Interviewer: How does an antibody grip a site where helices bearing aromatic rings and lysines meet a loop with exposed, polar backbone? That is the problem posed by our target, a J domain-containing protein from Alphaproteobacteria.

The target sequence: MTRHEAVMTLGLNMTAREDDIRSAWRSKAKFYHPDSPYGNMNAFIKCKQAFETLVPPAPQAIRVRAGARAF

The starting antibody Fv: VH: QVQLVQSGAEVKKPGSSVKVSCKASGYTFTDFAINWVRQAPGQGLEYLGIININNGRKNYNEKFKGRVTITADKSTSTAYMELSSLRSEDTAVYYCARTDLDYTIFDPGMDVWGQGTMVTVSS VL: DVVMTQSPLSLPVTLGQPASISCRSSQSLEDSFGITQLYWFQQRPGQSPRRLIYQVSNRDSGVPDRFSGSGSGTDFTLKISRVEAEDVGVYYCMQLDIKTSTFGQGTKLEIK

Computed backbone of the complex, before any changes:
Amino acid sequence: MTRHEAVMTLGLNMTAREDDIRSAWRSKAKFYHPDSPYGNMNAFIKCKQAFETLVPPAPQAIRVRAGARAF
Amino acid sequence: QVQLVQSGAEVKKPGSSVKVSCKASGYTFTDFAINWVRQAPGQGLEYLGIININNGRKNYNEKFKGRVTITADKSTSTAYMELSSLRSEDTAVYYCARTDLDYTIFDPGMDVWGQGTMVTVSS
Amino acid sequence: DVVMTQSPLSLPVTLGQPASISCRSSQSLEDSFGITQLYWFQQRPGQSPRRLIYQVSNRDSGVPDRFSGSGSGTDFTLKISRVEAEDVGVYYCMQLDIKTSTFGQGTKLEIK
Repeated sequence: MTRHEAVMTLGLNMTAREDDIRSAWRSKAKFYHPDSPYGNMNAFIKCKQAFETLVPPAPQAIRVRAGARAF
Repeated sequence: QVQLVQSGAEVKKPGSSVKVSCKASGYTFTDFAINWVRQAPGQGLEYLGIININNGRKNYNEKFKGRVTITADKSTSTAYMELSSLRSEDTAVYYCARTDLDYTIFDPGMDVWGQGTMVTVSS
Repeated sequence: DVVMTQSPLSLPVTLGQPASISCRSSQSLEDSFGITQLYWFQQRPGQSPRRLIYQVSNRDSGVPDRFSGSGSGTDFTLKISRVEAEDVGVYYCMQLDIKTSTFGQGTKLEIK
């Protein structure tokens, strides 16, 4: 999903800050969650994908404690 | 054109049940939810519950939990509300109203209403 | 359990004059995202309810521009800039969330 598509999916504009993005995701997730009377799994998945496009999960941690990377 | 057409008026005795139908047309029934709302004579609007036509999930106003049952038939584009153990206080006009589940619009408010069904409970 | 309180409950108005109806919620309807699920409905005598305003301030299609909605948090207002004879009826505010939908008591608008 492109950043533009993700912004549009969450009902934001391209100037949206991370706080706005998180807030929009939480609002839509609450309504579209399967446990809600407004539940829509396709909508929930799309909004989650949009959120993760705009606010990616933390990068996978490099293992530095038990084993150093081989170079 | 979008329409919700409800079944005709009913006269019921206390202790019986009533089942009101709401037939949808002019839109994709499974993309919406159906709400039920009632109005006693001279009184305000009172929410009863909702059925999500897309996935069949239901939710009821706790005041009516145990007496109200909301169902739908996708093949006939018809929603139903059944109220059991009727009392005189259940005399009201019963309305169906739809909710759009489209996430791009995000307008879950009851945008289109049926014409109403009068249910009279009297001995 | 959100309670919606309308004021006034009865609103006599002279034709061509403005009208204002207040709706107050027992808790804030504003989520942190700026979309407030607050709606206004009109019920003319003998008719089913008709949605006028969705999400605080947006007029539905076919609703005259003399109707406007405003407000935030717990305080919301429906205004009619110039009341016409066809505006006679009862006006309801409504909130919704994932738990339930709740209506105000209604405001009966009458022509003096």

Designer: It has to cover greasy surfaces while giving buried polar groups a partner. Every structure and outcome here is computed, and none is measured. Numbering is sequential along each chain, not by an antibody scheme. Binder residues carry VH or VL, and all others are the target's.

Interviewer: Each step is compared with the incumbent, the best design so far. The first is VL I98L, where isoleucine rests against Lys30 and Phe31. Does it retain, exceed or fall short of the starting design's modelled binding?

Designer: It is predicted to retain it, so the start remains the incumbent. Leucine touches the same two residues, as seems reasonable for an equally greasy isomer.

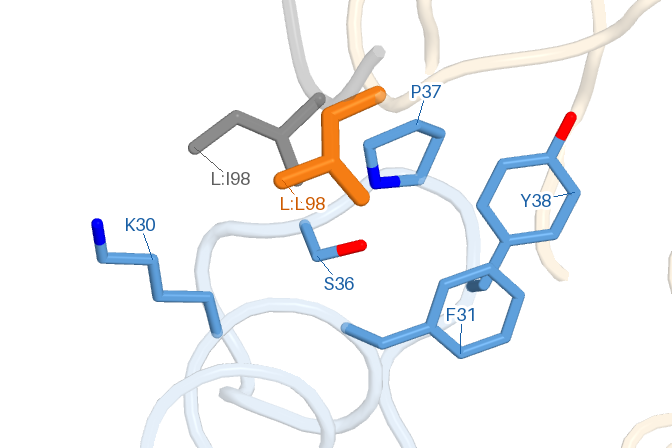
VL I98L near Lys30, Phe31 and Tyr38, with the old side chain gray, the new one orange and target residues blue. In every panel, a dashed line is a polar contact in that particular model; the text counts only contacts that most of the models share.

Interviewer: VH Asn52 hydrogen-bonds to the backbone of Pro37 and Gly39, and VL Asp31 to Ser27. What happens to predicted binding with VH N52R and VL D31E?

Designer: It probably deteriorates sharply. No reliable pose emerges, so there are no new contacts to read. Arginine may be too long for asparagine's place against the loop, but the two substitutions cannot be separated.

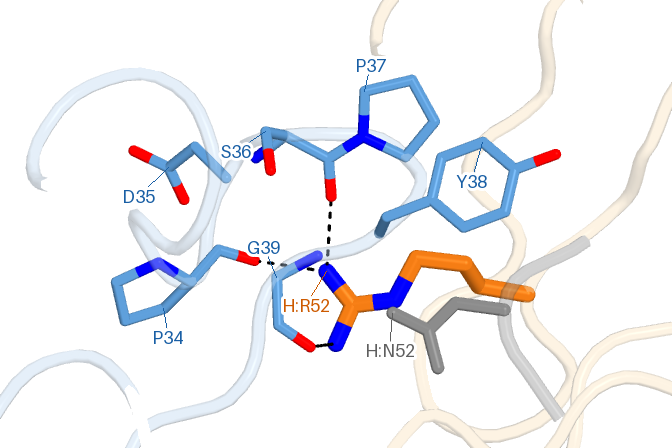
VH N52R beside the target loop from Pro34 to Gly39.

Interviewer: VH N52I replaces the same asparagine, and VL S101V a serine that grazes Tyr38. Is the binder expected to become less sticky?

Designer: Yes, far less in the prediction, again with no dependable pose. Isoleucine's side chain cannot hydrogen-bond to the loop, a plausible cost, although the valine may contribute.

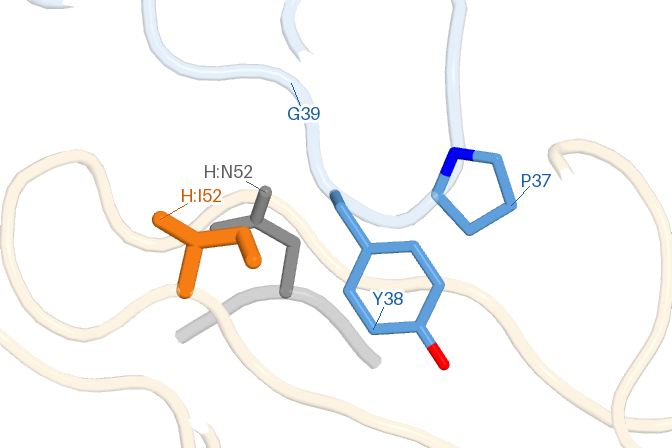
VH N52I with Pro37, Tyr38 and Gly39.

Interviewer: VH Leu101 lies against Tyr38 and bonds to Asn40 through its own backbone, while VL Ile98 touches Lys30 and Phe31. With VH L101V and VL I98Y, would predicted binding be weaker than the incumbent's, or stronger?

Designer: Weaker, most likely. The pose is too uncertain to explain why. Valine might reach Tyr38 poorly, or tyrosine might crowd the helix.

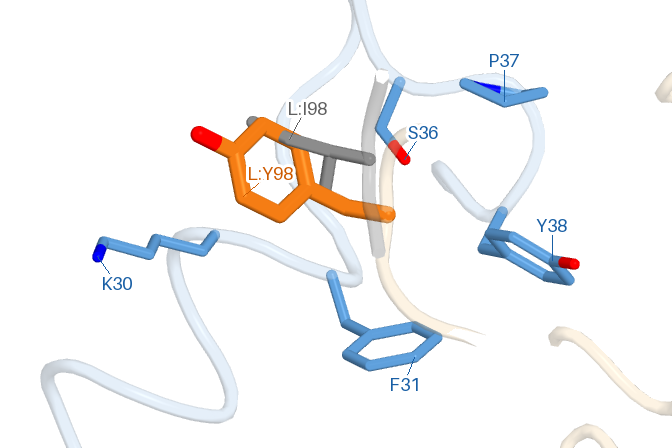
VL I98Y with Lys30, Phe31 and Ser36 to Tyr38.

Interviewer: VH Tyr103 contacts Tyr32, Ala43 and Lys46, and its backbone bonds to Lys28. VL Asp31 bonds to Ser27. What is the predicted consequence of VH Y103E with VL D31K?

Designer: None. Glutamate keeps the packing without the Lys28 bond, and the lysine finds no lasting partner. Neither the ring nor those hydrogen bonds appear essential here.

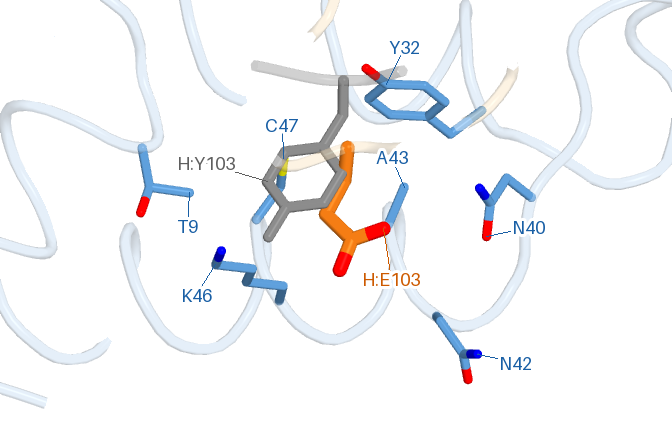
VH Y103E among Thr9, Tyr32, Ala43 and Lys46.

Interviewer: VL Leu96 sits against Phe31 and Tyr38. Does VL L96V retain, exceed or fall short of the incumbent's computed binding?

Designer: It retains it, as modelled. Valine still reaches both rings. Elsewhere VH Asn52 gains packing with Pro37, VH Phe106 with Lys28, and VL Asp97 forms a salt bridge to Lys30. Those additions bring no clear benefit, and leucine stays.

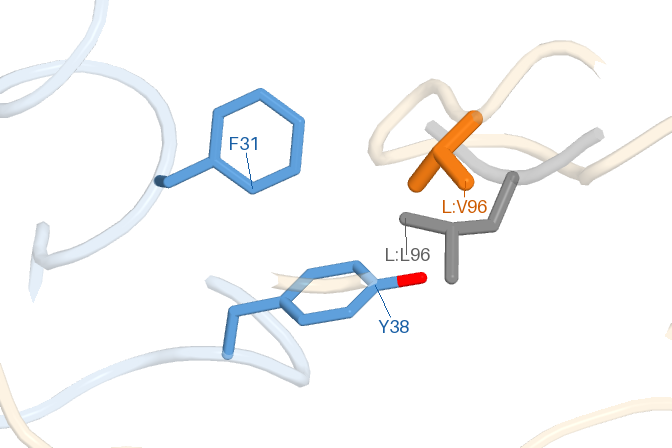
VL L96V with Phe31 and Tyr38.

Interviewer: VH Asp102, in CDR-H3, only brushes Tyr32. What happens to modelled binding with VH D102S?

Designer: It probably improves, and this becomes the incumbent. The serine's backbone hydrogen-bonds to Tyr32. Perhaps removing a charge that is costly to pull from water lets the main chain settle closer.

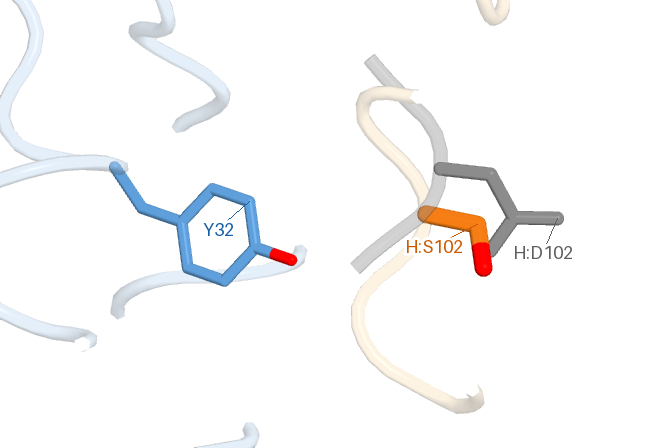
VH D102S beside Tyr32.

Interviewer: Nearby, VH Asp100 has no persistent contact with the target. Is adding VH D100N expected to make the binder less sticky?

Designer: No, it is predicted to become stickier, and the substitution carries forward with VH Ser102. Asparagine makes no steady contact either, and packing is lost between VH Ile50 and Pro37, VH Pro108 and Tyr38, and VL Leu96 and Phe31. The contacts do not explain the gain.

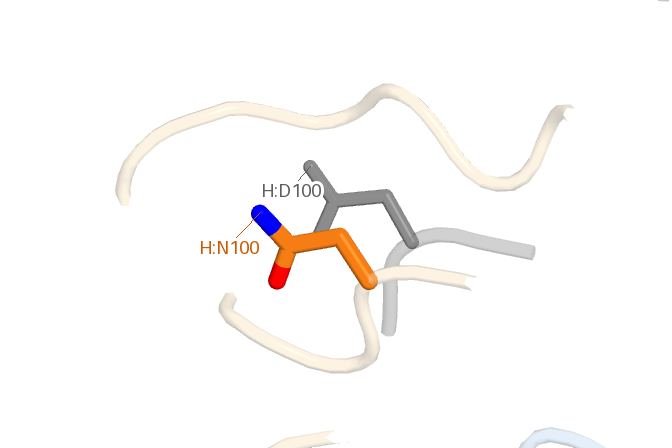
VH D100N, with no target residue close enough to draw.

Interviewer: VH Asn52 holds the loop backbone, and VH Asn55 skims Pro34 and Gly39. Would VH N52S with VH N55P make predicted binding weaker or stronger?

Designer: Weaker, most likely. Serine only grazes Pro37 and Gly39, and proline stays as peripheral as its predecessor. VH Pro108 regains Tyr38 and VL Leu96 regains Phe31. Serine may be too short to make the hydrogen bonds, though proline could also strain CDR-H2.

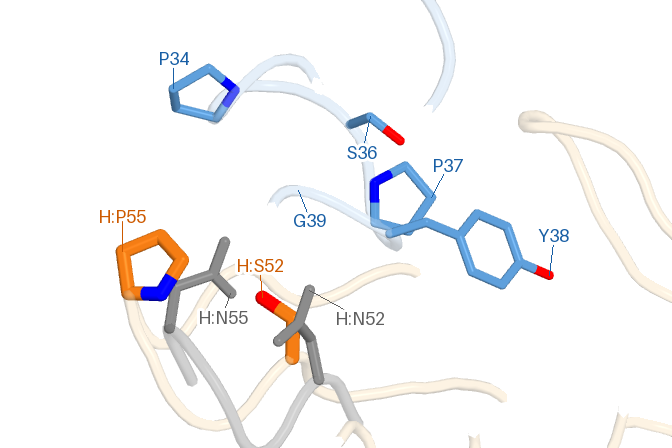
VH N52S and VH N55P with Pro34 and Ser36 to Gly39.

Interviewer: VL Phe33, in CDR-L1, leans on Ser27. Does VL F33D match, exceed or fall short of the incumbent?

Designer: It is expected to match it, so phenylalanine stays. Aspartate lies against Arg26, while Ser27 picks up VH Phe106 and a bond from the backbone of VL Ile35. VH Pro108 also meets Tyr38. This rearrangement may make up for the missing ring.

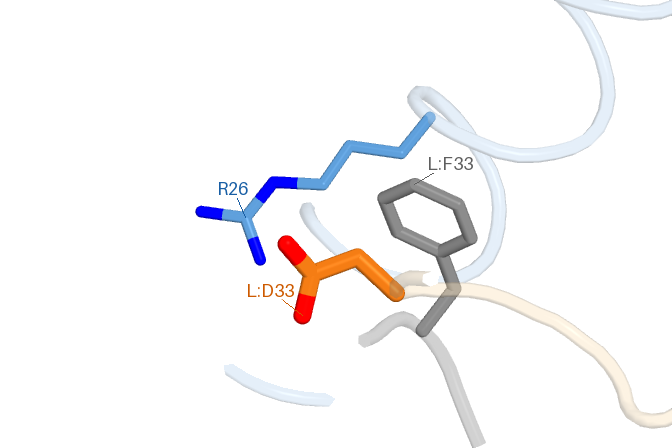
VL F33D near Arg26, with the old binder laid onto the new pose.

Interviewer: Back to VH Asn55 and its light touch on Pro34 and Gly39. What happens to computed binding with VH N55W?

Designer: It probably deteriorates. Yet tryptophan covers Pro34, Gly39 and Met41 and bonds to the Gly39 backbone, while VH Ile50 recovers Pro37 and VH Pro108 recovers Tyr38. Nothing in these contacts accounts for the decline, so a fuller interface need not be a better one.

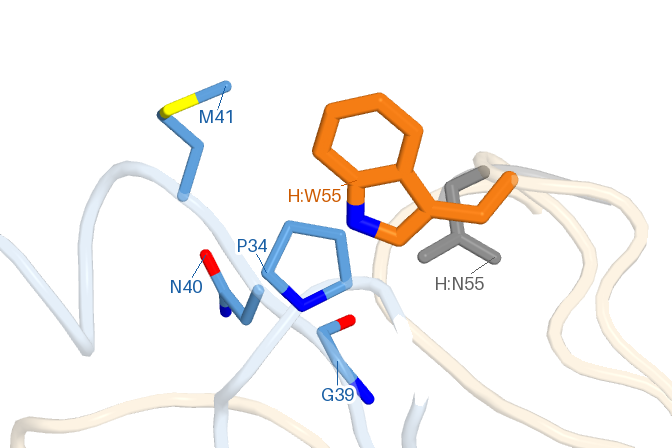
VH N55W with Pro34, Gly39, Asn40 and Met41.

Interviewer: VH N52L replaces the asparagine bonded to Pro37 and Gly39, and VL S101E the serine at the edge of Tyr38. Is the result modelled as less sticky?

Designer: Yes, much less, by prediction. Leucine rests on Tyr38 and glutamate hydrogen-bonds to it, but the asparagine's bonds are gone. VH Arg57 trades packing on Asp35 for a bond to the Ser36 backbone, the VH Leu101 backbone switches from Asn40 to Tyr32, VH Tyr103 bonds to Lys28, and VH Phe106 leaves Tyr32. Every variant lacking VH Asn52 has fared worse, suggesting that it anchors the loop, though each carries a second substitution.

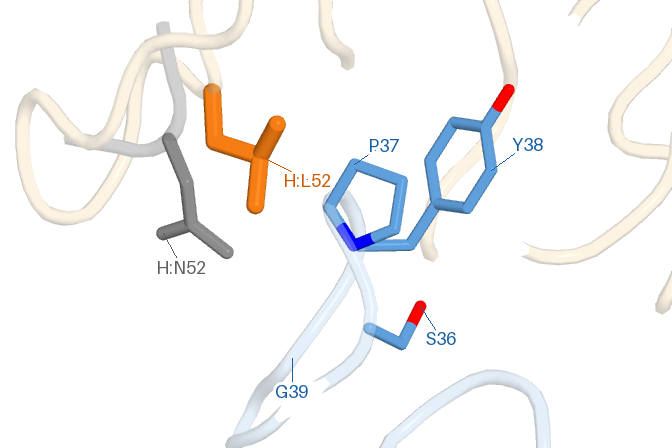
VH N52L beside Ser36 to Gly39.

Interviewer: VH Ser102 bonds to Tyr32 through its backbone, and VL Ile98 now packs only against Phe31. Give the predicted consequence of VH S102Q with VL I98L.

Designer: Improvement. Both enter the incumbent. Glutamine keeps the backbone bond, leucine reaches Lys30 as well as Phe31, and the VL Asp97 backbone gains a bond to Tyr38. The leucine alone was neutral earlier, which hints at glutamine or the combination, but the background has changed, so neither gets sole credit.

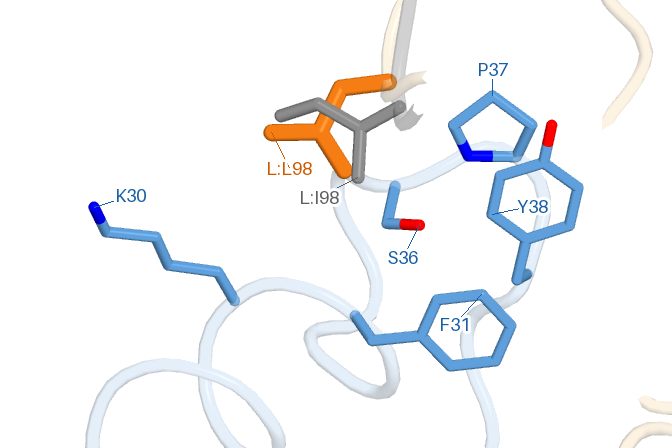
VL I98L with Lys30, Phe31 and Ser36 to Tyr38.

Interviewer: VH Arg57 lies along Asp35 and bonds to its backbone, and VL Leu98 spans Lys30 and Phe31. With VH R57Y and VL L98F, would predicted binding be weaker or stronger?

Designer: Far weaker, most likely. Tyrosine spreads over Asp35, Ser36 and Pro37 without the hydrogen bond, and phenylalanine keeps Lys30 but loses Phe31. Either loss could matter. Both variants with an aromatic ring at VL position 98 do poorly, though neither isolates it.

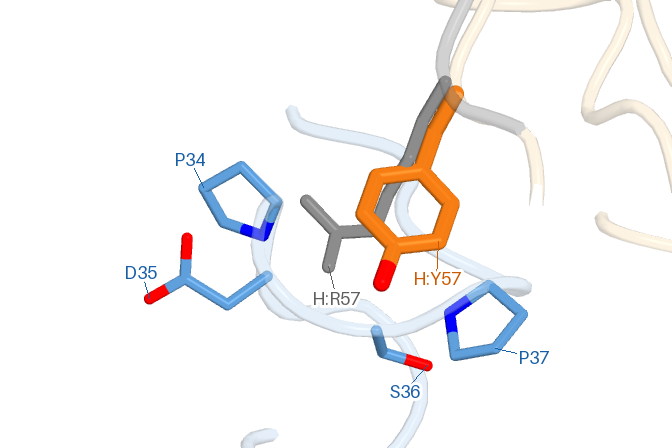
VH R57Y beside Pro34 to Pro37.

Interviewer: VH Phe106 nestles against Lys28, Phe31 and Tyr32. Which word describes the predicted effect of VH F106L on binding?

Designer: Decline. Leucine holds Lys28 and Phe31 but misses Tyr32, and the bond from VL Asp97 to Tyr38 disappears. Being greasy seems insufficient here, and the ring's breadth is probably what bridges both target aromatics.

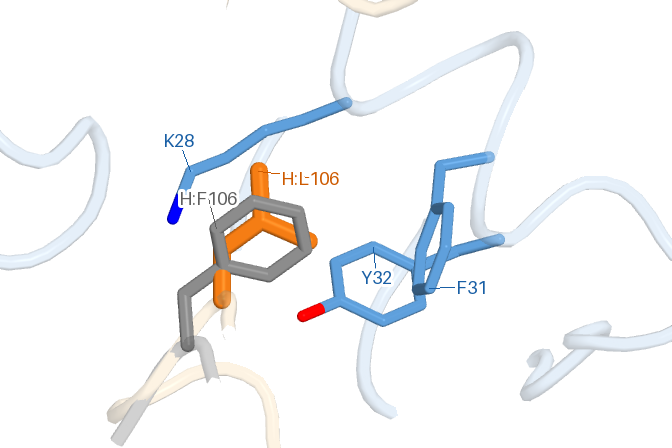
VH F106L with Lys28, Phe31 and Tyr32.

Interviewer: In this incumbent, VL Phe33 scarcely reaches Ser27. Does VL F33L retain, exceed or fall short of the incumbent's modelled binding?

Designer: It retains it, in the prediction, and is not carried forward. Leucine settles against Phe31. With aspartate also tolerated, this position looks permissive.

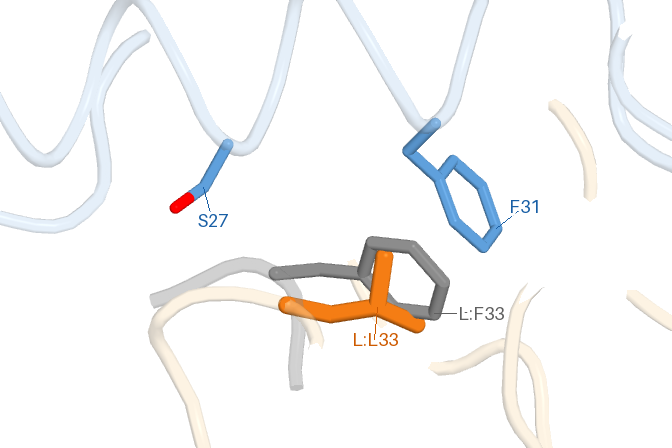
VL F33L with Ser27 and Phe31.

Interviewer: VH Tyr103 now touches Thr9, Tyr32, Ala43 and Lys46, and VL Phe33 still grazes Ser27. What happens with VH Y103D and VL F33D?

Designer: Binding is predicted to deteriorate. VH Asp103 keeps Ala43 and Lys46, adding a salt bridge to the latter, but loses Thr9 and Tyr32. VL Asp33 skims Ser23, Arg26 and Ser27. The neighboring contacts gained with VL F33D alone return, while VL Asp97 loses its Tyr38 bond. Since VL F33D was neutral on an earlier incumbent, suspicion falls on VH Asp103. It may be too short for Tyr32, which tyrosine and glutamate both reach.

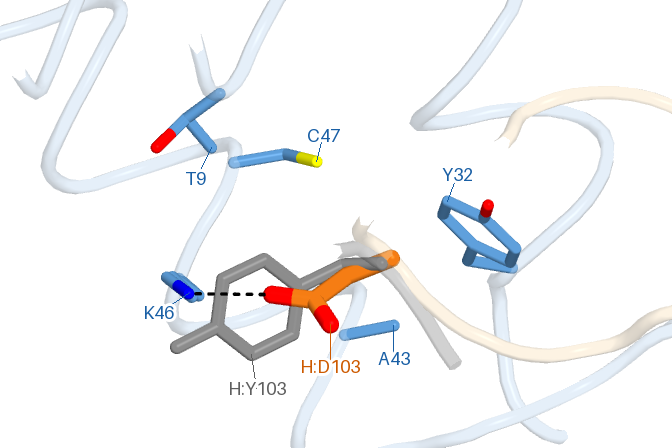
VH Y103D among Thr9, Tyr32, Ala43, Lys46 and Cys47.

Interviewer: VH Thr99, at the base of CDR-H3, sits against Tyr38. Is VH T99R expected to make the binder less sticky?

Designer: Yes, it is predicted to be far less sticky. There is no trustworthy pose, but a long, charged arginine plausibly cannot fit where a compact threonine meets that ring.

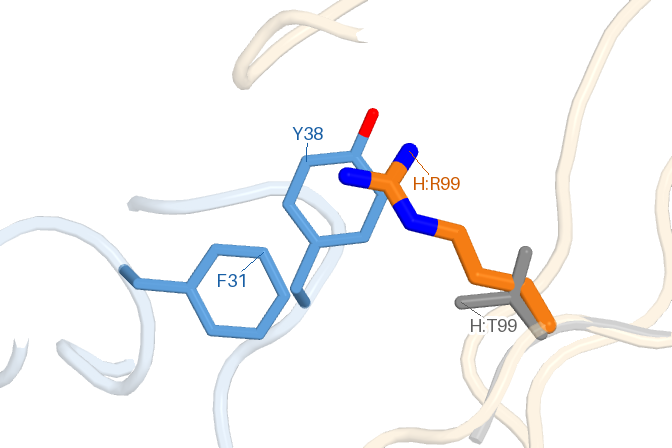
VH T99R near Phe31 and Tyr38, with the variant laid onto the earlier design's pose.

Interviewer: Which design ranks highest overall?

Designer: The one that differs from the start by VH D100N, VH D102Q and VL I98L. Its predicted binding is far better, and its interface is modelled with confidence.

Its sequence: VH: QVQLVQSGAEVKKPGSSVKVSCKASGYTFTDFAINWVRQAPGQGLEYLGIININNGRKNYNEKFKGRVTITADKSTSTAYMELSSLRSEDTAVYYCARTNLQYTIFDPGMDVWGQGTMVTVSS VL: DVVMTQSPLSLPVTLGQPASISCRSSQSLEDSFGITQLYWFQQRPGQSPRRLIYQVSNRDSGVPDRFSGSGSGTDFTLKISRVEAEDVGVYYCMQLDLKTSTFGQGTKLEIK

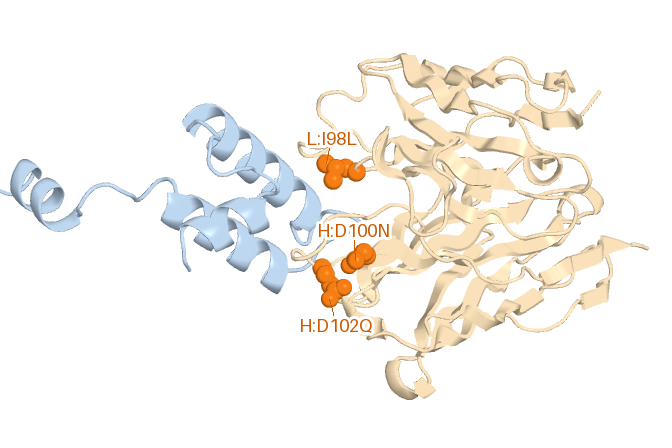
The final complex, with the target pale blue, the binder pale orange and side chains that differ from the start as orange spheres.

Interviewer: What does this target want from a binder?

Designer: The predictions favor polar side chains that hydrogen-bond to the loop backbone: VH Asn52 for Pro37 and Gly39, and VH Arg57 for Asp35. They also favor well-fitted packing around the target's rings, with compact VH Thr99 and aliphatic VH Leu101 and VL Leu96 at Tyr38, aromatic VH Phe106 across Phe31 and Tyr32, and aliphatic VL Leu98 at Lys30 and Phe31. In CDR-H3, neutral polar residues do better than aspartate at VH positions 100 and 102, and VH position 103 seems to need enough length to reach Tyr32. VL positions 31 and 33 appear more forgiving.

The predictions disfavor arginine at VH position 99, tryptophan at VH position 55, and leucine in place of the ring at VH position 106. Less certainly, because those substitutions come in pairs, they disfavor rings at VL position 98 and giving up the loop's hydrogen bonds for extra packing.